# Exploring a nanobody interface with Rhodospirillales aldolase

Target, aldolase from Rhodospirillales (possibly a single domain): MTDAFREIEKSHEAKFKLDEERQFKAQSRCNRRLGAWAAERMGLAGSKAGDYAQALVLYNLDHPEPHAVIAKIESDFAAAGVQVGEREIIAHCERFRAEALEELLSVYPDPLDADHMQIGG

Starting nanobody binder, numbered sequentially along the chain: QVQLVESGGGLVQAGGSLRLSCAASGSIFGILLEGWYRQAPGKQRELVAAIADDGFTAYADSVKGRFTLSRDNAKNTVYLQMNSLKPEDTAVYYCNVRSSGDYWGQGTQVTVSS

Co-folded model of the target and the binder:
């Protein structure tokens, strides 16, 4: 039973670390998708939309605190005359984050399920 | 744990080109967002370029149009092609990977002579 207790502790630690990695990857995907969405709402297309999404990714890397990306988008919307407030921006971020998490769980399942994963999964 | 090994730095004349490599090992998910930073003597480290796991790229204005990121997923390696190099590009270049942790390479010196 001591060995079984140690295995439970190791499983919880592995799952916690995997959850942290999923959350980080989901947030990173959310920020990029949010940038693409914001560019569309501002009427940007093609290379201009791509430039905005790139700028938002770089902004987030320099300003990792919570809500910094959302505040930036709100400010950019105001400058572009887009009538979208903080509440709606947060709602889109939450949706993109949930979608990203679902995708990441299908590719990188919990540690007990990961016993069947191979290199590259 | 992720380990990063940079290579490809060196001395080059202005207008020349260099290709930096960042090979990653030990990753649990593939590299989600890999970046290149640079730090010149007496200056703060600055973000130069970043690439996501699906190939999305972002560049600082100072290098846009001159630097290009690419990834070889089979080798877990990201390349920074640096063209039209200028003396102000002289710096130590660091590879960075962001996942659940924040991992850095040892840095590679790039020196651009006039």

All structures and binding changes here are computed predictions, with nothing measured.

## 1. F29->R

What happens when F29->R puts a positive charge in the binder's CDR1 loop?

Result: The calculation disfavors it. F29 lies against the target's L18, E21 and Y108, whereas the arginine variant cannot be placed on the target reliably. Arginine might in principle pair with E21, but it seems a poor substitute for a ring on this partly hydrophobic patch.

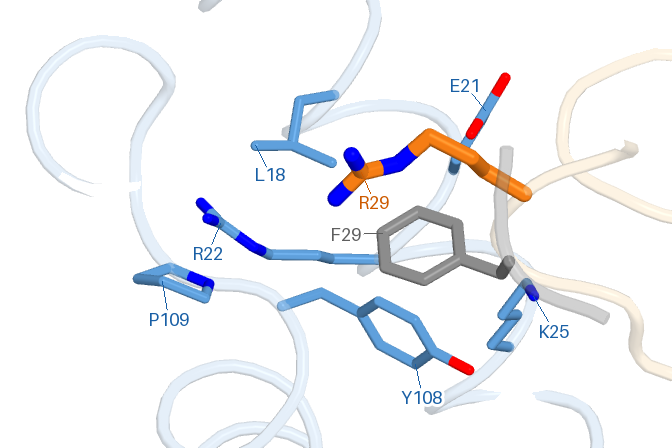
F29->R overlaid on the earlier pose near target L18, E21 and Y108, with the old side chain gray, the new one orange and target residues blue. Only one of the repeated predictions is pictured each time, with dashes for its possible hydrogen bonds; the text counts only contacts that most of the models share.

## 2. Y59->I

Does Y59->I, exchanging a ring for a branched side chain in CDR2, make a difference?

Result: The variant is favored and becomes the running best. Both residues hydrogen-bond to target Q54 through the backbone. Elsewhere, binder F29 leaves target Y108 and binder L32 leaves target S28. These contacts do not explain the gain, though isoleucine's preference for extended backbones may help.

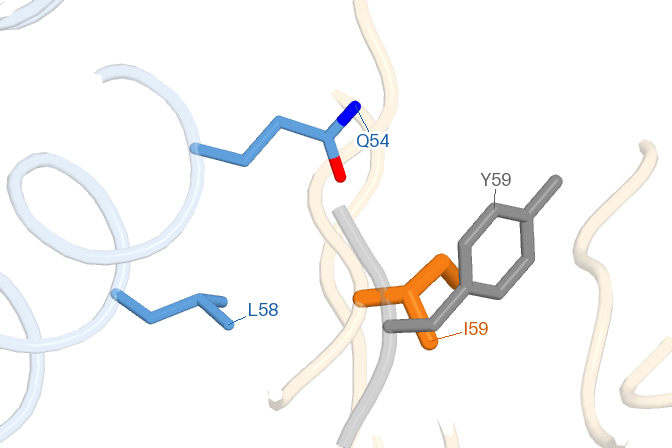
Y59->I beside target Q54 and L58.

## 3. F56->Y

How much can the single hydroxyl added by F56->Y in CDR2 matter?

Result: The calculation strongly favors it, and the running best now carries Y59->I + F56->Y. The ring stays against target R32 and V57 but gives up Q54. Binder D54 gains a salt bridge to target R29, and binder L32 reaches target E21. Less promisingly, binder R98 loses target F24, and binder D61 approaches the like-charged target D51.

Tyrosine may suit a site that is part hydrophobic and part charged, although no hydrogen bond from its hydroxyl is evident.

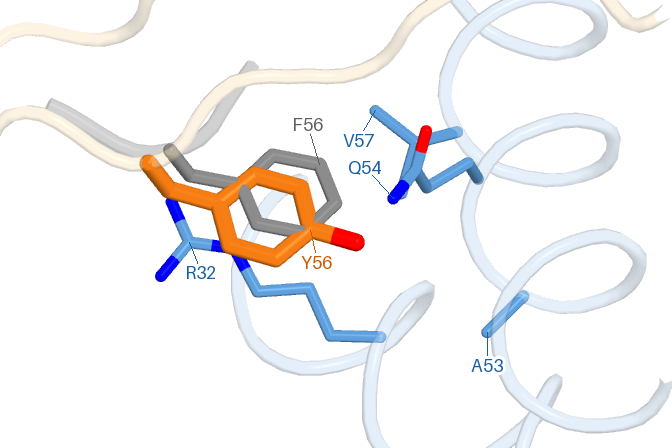
F56->Y with target R32, Q54 and V57.

## 4. F29->S

Can CDR1 take a small polar residue, F29->S?

Result: This mutation is strongly disfavored. In the running best, F29 no longer has a steady target contact, yet replacing it shifts the pose. Serine only grazes target E21, and the hydrogen bond from binder Y37 to target D62 disappears. The ring may matter for shaping its own loop.

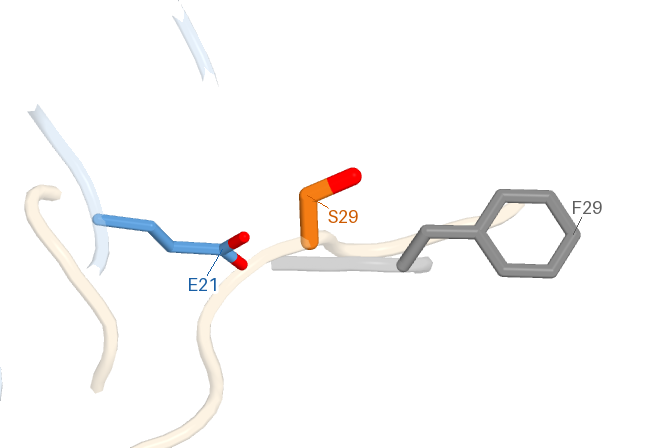
F29->S near target E21, with the old binder overlaid on the new pose.

## 5. Y56->K

What about a flexible, positive side chain in CDR2, Y56->K?

Result: Lysine is heavily disfavored by the calculation. Y56 rests on target R32 and V57, while the variant has no dependable pose. The likely costs are losing the flat ring and bringing a positive charge toward an arginine.

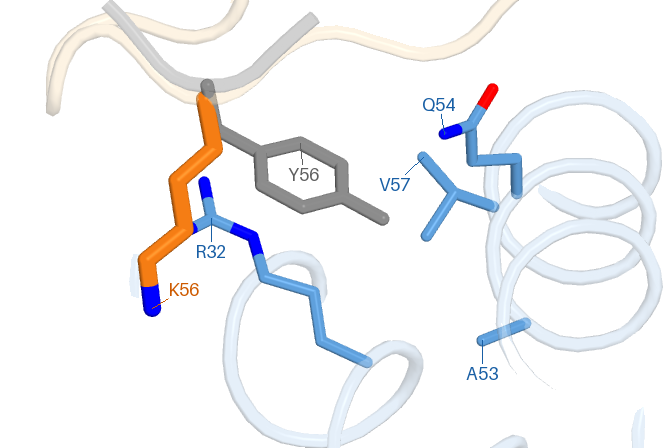
Y56->K overlaid on the earlier pose, near target R32 and V57.

## 6. Y56->D

Does the opposite charge, Y56->D, behave differently?

Result: It too is strongly disfavored. Tyrosine's packing against target R32 and V57 again gives way to an uncertain placement. Aspartate could complement R32, but offers little to V57. Taken with the lysine variant, this suggests that the site values an aromatic surface over either charge.

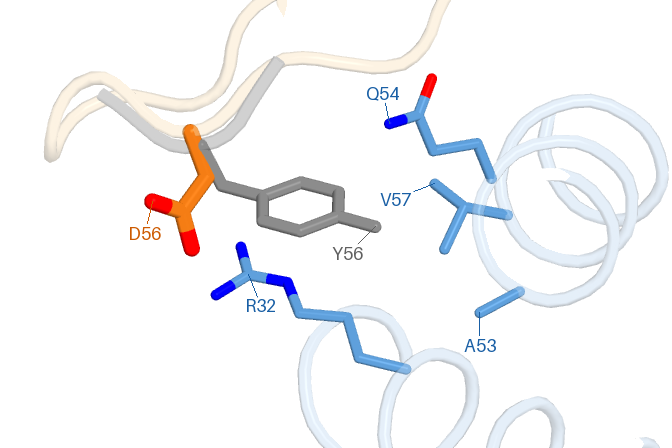
Y56->D overlaid on the earlier pose, with target R32 and V57.

## 7. A58->I

How does the design respond to more hydrophobic bulk in CDR2, A58->I?

Result: The calculation disfavors it by a wide margin. Alanine nestles against target Q54, V57 and L58, but isoleucine keeps only Q54 as the pose shifts. Binder L32 trades target E21 for S28, binder L47 loses target L61, and binder Y37 loses its bond to target D62. The methyl group probably fills the available space already.

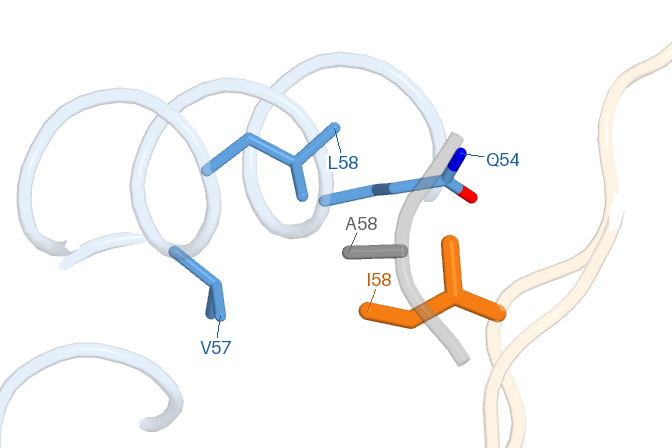
A58->I against target Q54, V57 and L58.

## 8. A50->K

What follows from A50->K, a long, charged side chain at the start of CDR2?

Result: The variant is strongly disfavored. A50 lightly touches target L58 and L61, whereas lysine only brushes target Q54 in a different pose. Burying a charge beside those leucines would be costly, and its length may be a problem too.

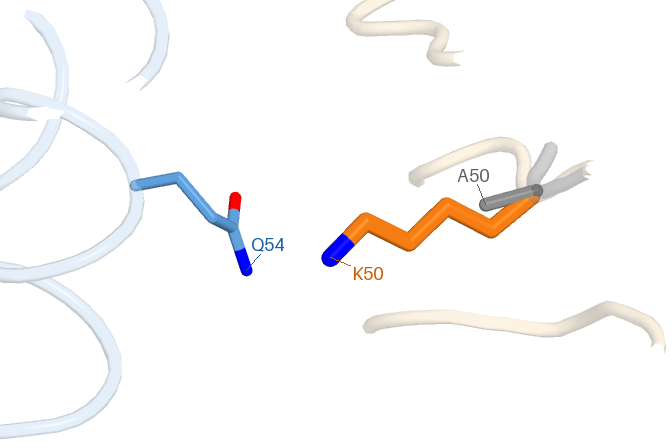
A50->K near target Q54, with the old binder overlaid on the new pose.

## 9. D54->N

What if D54->N keeps the shape of this CDR2 residue and removes its charge?

Result: A large drop follows, with asparagine disfavored. Binder D54 packs against target R29 and forms salt bridges with both R29 and R32. The neutral variant finds no reliable pose. Because the two side chains are so similar in size, the negative charge is probably what matters.

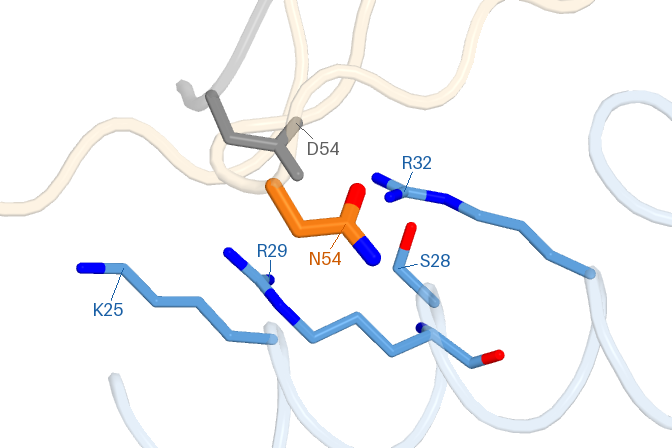
D54->N overlaid on the earlier pose, near target R29 and R32.

## 10. L33->K

Can lysine stand in for leucine in CDR1, as L33->K?

Result: The calculation strongly disfavors the exchange. Binder L33 contacts target F24 and L61, and with lysine the complex cannot be modelled with confidence. Those nonpolar neighbours suit leucine and would offer an amino group little compensation for leaving water.

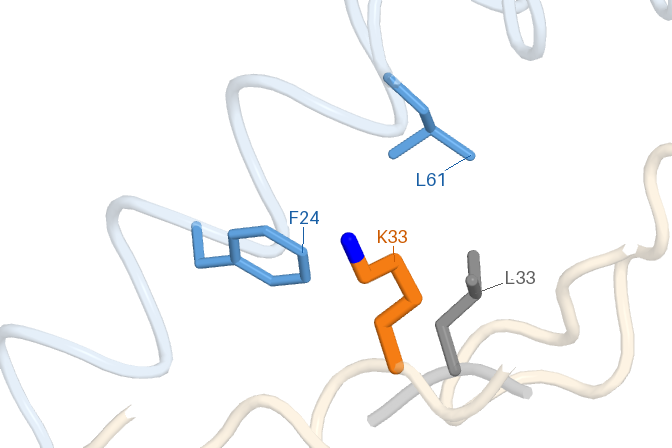
L33->K beside target F24 and L61.

## 11. I59->V

What is the effect of trimming one carbon in CDR2 with I59->V?

Result: Valine is disfavored, so isoleucine stays. The backbone hydrogen bond to target Q54 survives, but binder K64, in the framework, loses its own bond to Q54. Valine also likes extended backbones, so that preference alone cannot explain isoleucine's advantage. Its particular size may help position nearby residues.

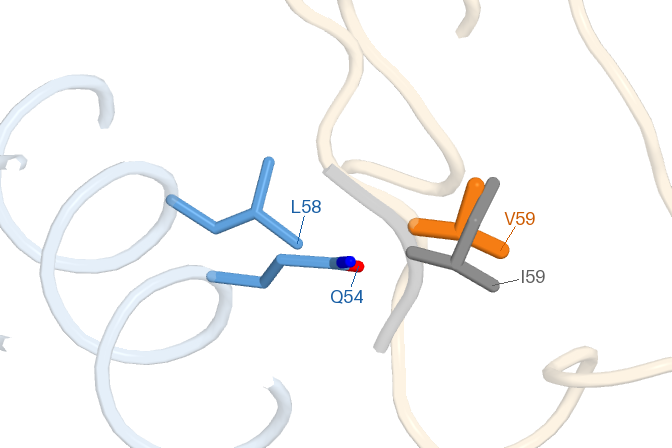
I59->V with target Q54 and L58.

## 12. A58->P

How does a compact, rigid residue fare in CDR2, with A58->P?

Result: Proline is heavily disfavored. It touches the same target residues as alanine, Q54, V57 and L58, so the contacts leave the drop unexplained. Proline restricts the backbone and lacks an amide hydrogen, which could disturb the strand presenting binder I59.

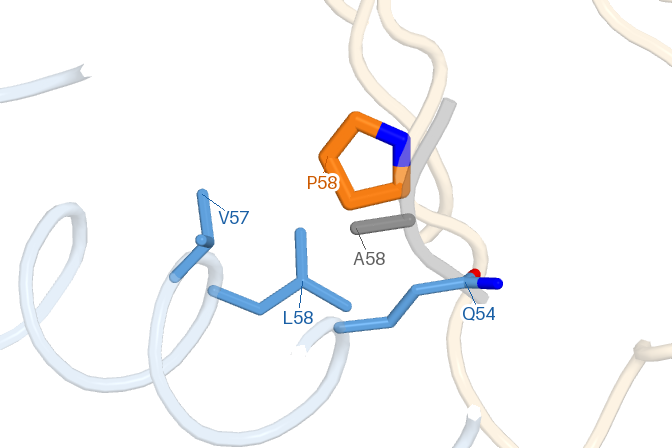
A58->P against target Q54, V57 and L58.

## 13. T57->E

What does an extra negative charge in CDR2 do, through T57->E?

Result: The mutation is strongly disfavored by the calculation. Threonine skims target Q54, while glutamate finds no steady partner and the pose moves. Binder F29 gains target E21, and binder L32 moves from E21 to target S28. Binder Y37 and L47 lose target D62 and L61, respectively. With so little direct contact, the effect may come through the shape of CDR2.

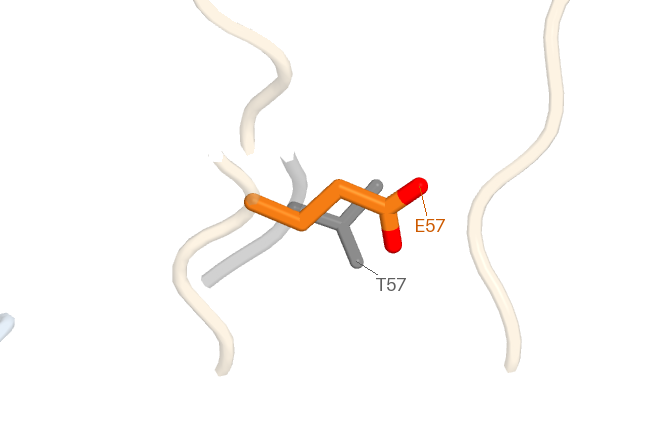
T57->E with the old binder overlaid on the new pose and no target residue close enough to draw.

## 14. F29->R

Does F29->R in CDR1 behave differently now that the binder carries I59 and Y56?

Result: This time the calculation disfavors it strongly. Where F29 has no steady contact, arginine forms a salt bridge with target E21 and packs against target H116. The pose shifts toward the target's C-terminal tail: binder A24 meets I119, binder N76 meets Q118, and binder D53 nears the like-charged D115. Binder Y37 loses target D62, while binder D61 moves away from target D51. A new salt bridge need not pay for a rearranged interface.

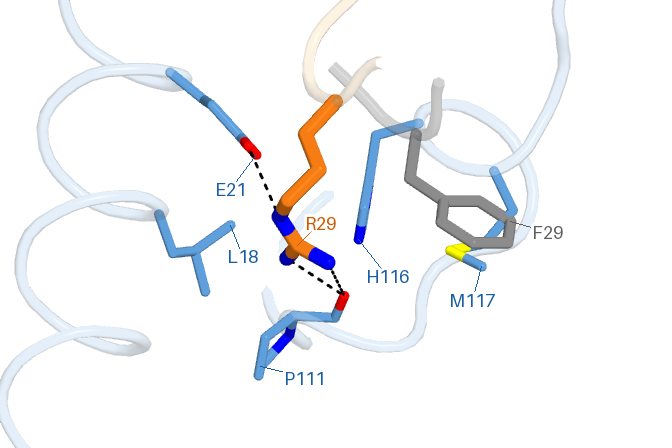
F29->R near target E21 and H116, with the old binder overlaid on the new pose.

## 15. R98->M

Can a long, neutral side chain replace arginine in CDR3, as R98->M?

Result: Methionine is disfavored by a large margin. Binder R98 packs against target L61 and hydrogen-bonds to its backbone, whereas the variant has no trustworthy pose. Methionine could supply the packing but cannot donate that bond, suggesting that arginine's polar tip matters here.

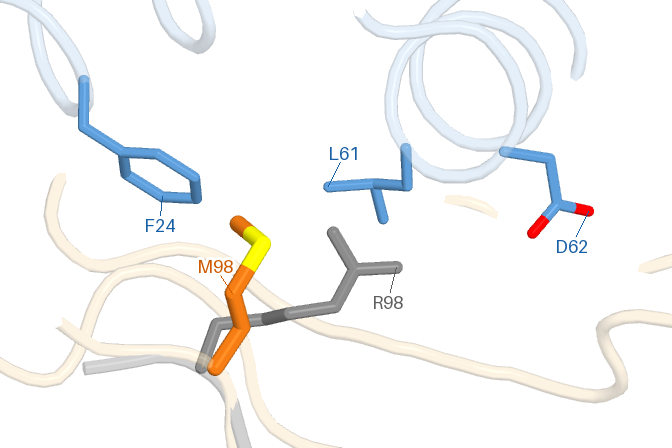
R98->M overlaid on the earlier pose, near target F24, L61 and D62.

## 16. A50->L

What happens with a larger, uncharged residue at the start of CDR2, A50->L?

Result: The calculation strongly disfavors it. Alanine's light touch on target L58 and L61 is lost, and leucine makes no steady contact. The pose shifts, with the same contacts gained and lost elsewhere as for T57->E. Since lysine is also disfavored here, limited room is a better explanation than charge alone.

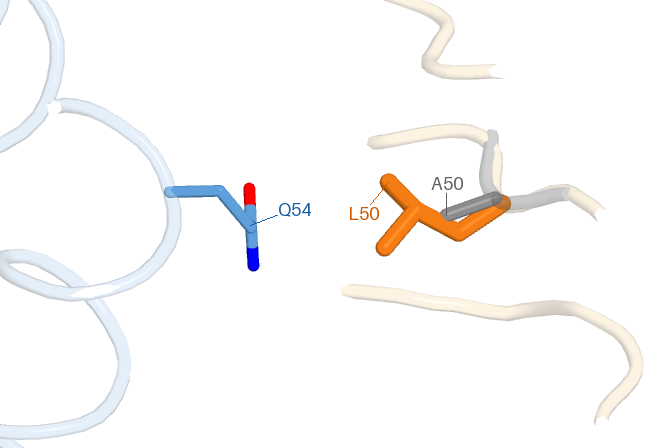
A50->L near target Q54, with the old binder overlaid on the new pose.

## 17. A52->F

How does CDR2 respond to an aromatic ring introduced by A52->F?

Result: The variant is favored and becomes the running best. Alanine only grazes target R32, whereas phenylalanine reaches target F24, S28, V57 and L61. The ring seems to fill a largely hydrophobic space that alanine leaves open. The gain comes despite losing the hydrogen bonds from binder Y37 to target D62 and from binder R98 to target L61, so neither appears indispensable. Binder D61 also moves clear of the like-charged target D51.

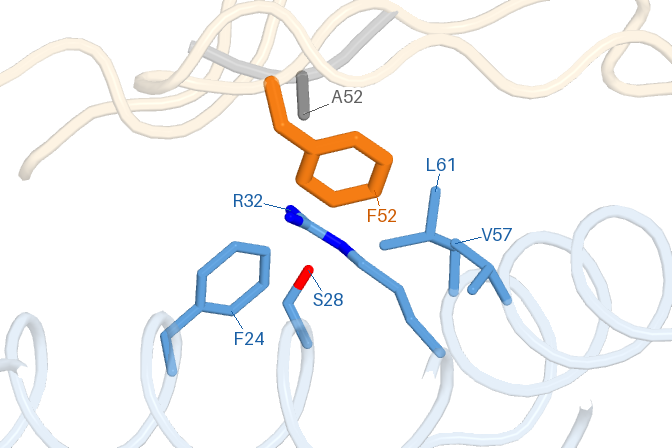
A52->F among target F24, S28, R32, V57 and L61.

## What this target wants from a binder

The best design overall carries Y59->I + F56->Y + A52->F. The calculation strongly favors it over the start and predicts its interface with confidence.

Final sequence: QVQLVESGGGLVQAGGSLRLSCAASGSIFGILLEGWYRQAPGKQRELVAAIFDDGYTAIADSVKGRFTLSRDNAKNTVYLQMNSLKPEDTAVYYCNVRSSGDYWGQGTQVTVSS

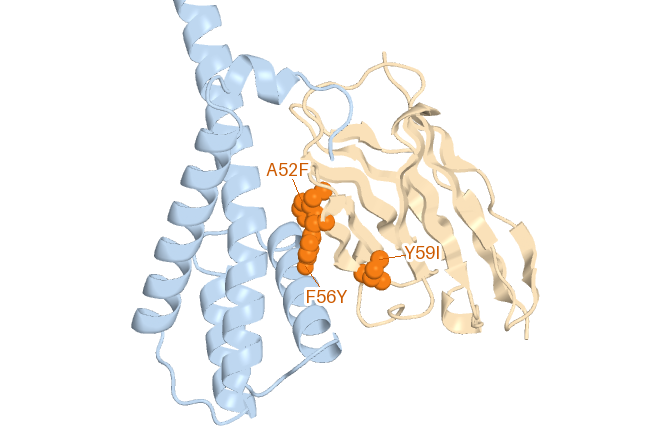
The final complex, with the target pale blue, the binder pale orange and side chains that differ from the start as orange spheres.

The predictions favor hydrophobic cover for the helical surface formed by target F24, V57, L58 and L61. Binder L33, L47 and F52 supply much of it, with binder L32 lying across target E21, F24 and K25.

Beside that patch, they favor acidic side chains facing the target's arginines. Binder D54 pairs with R29 and R32, and binder D53, never varied here, pairs with R29. Binder position 56 does best with tyrosine spanning target R32 and V57. Target Q54 takes hydrogen bonds from the backbone of binder I59 and from binder K64, which also forms a salt bridge with target D51.

Added bulk is favored at binder position 52, but positions 50 and 58 do best as alanine. The predictions argue against lysine at 33, either charge at 56, neutralizing D54, proline at 58 and shortening I59. They also favor keeping binder F29, T57 and R98, even though none is a main contact in the final complex.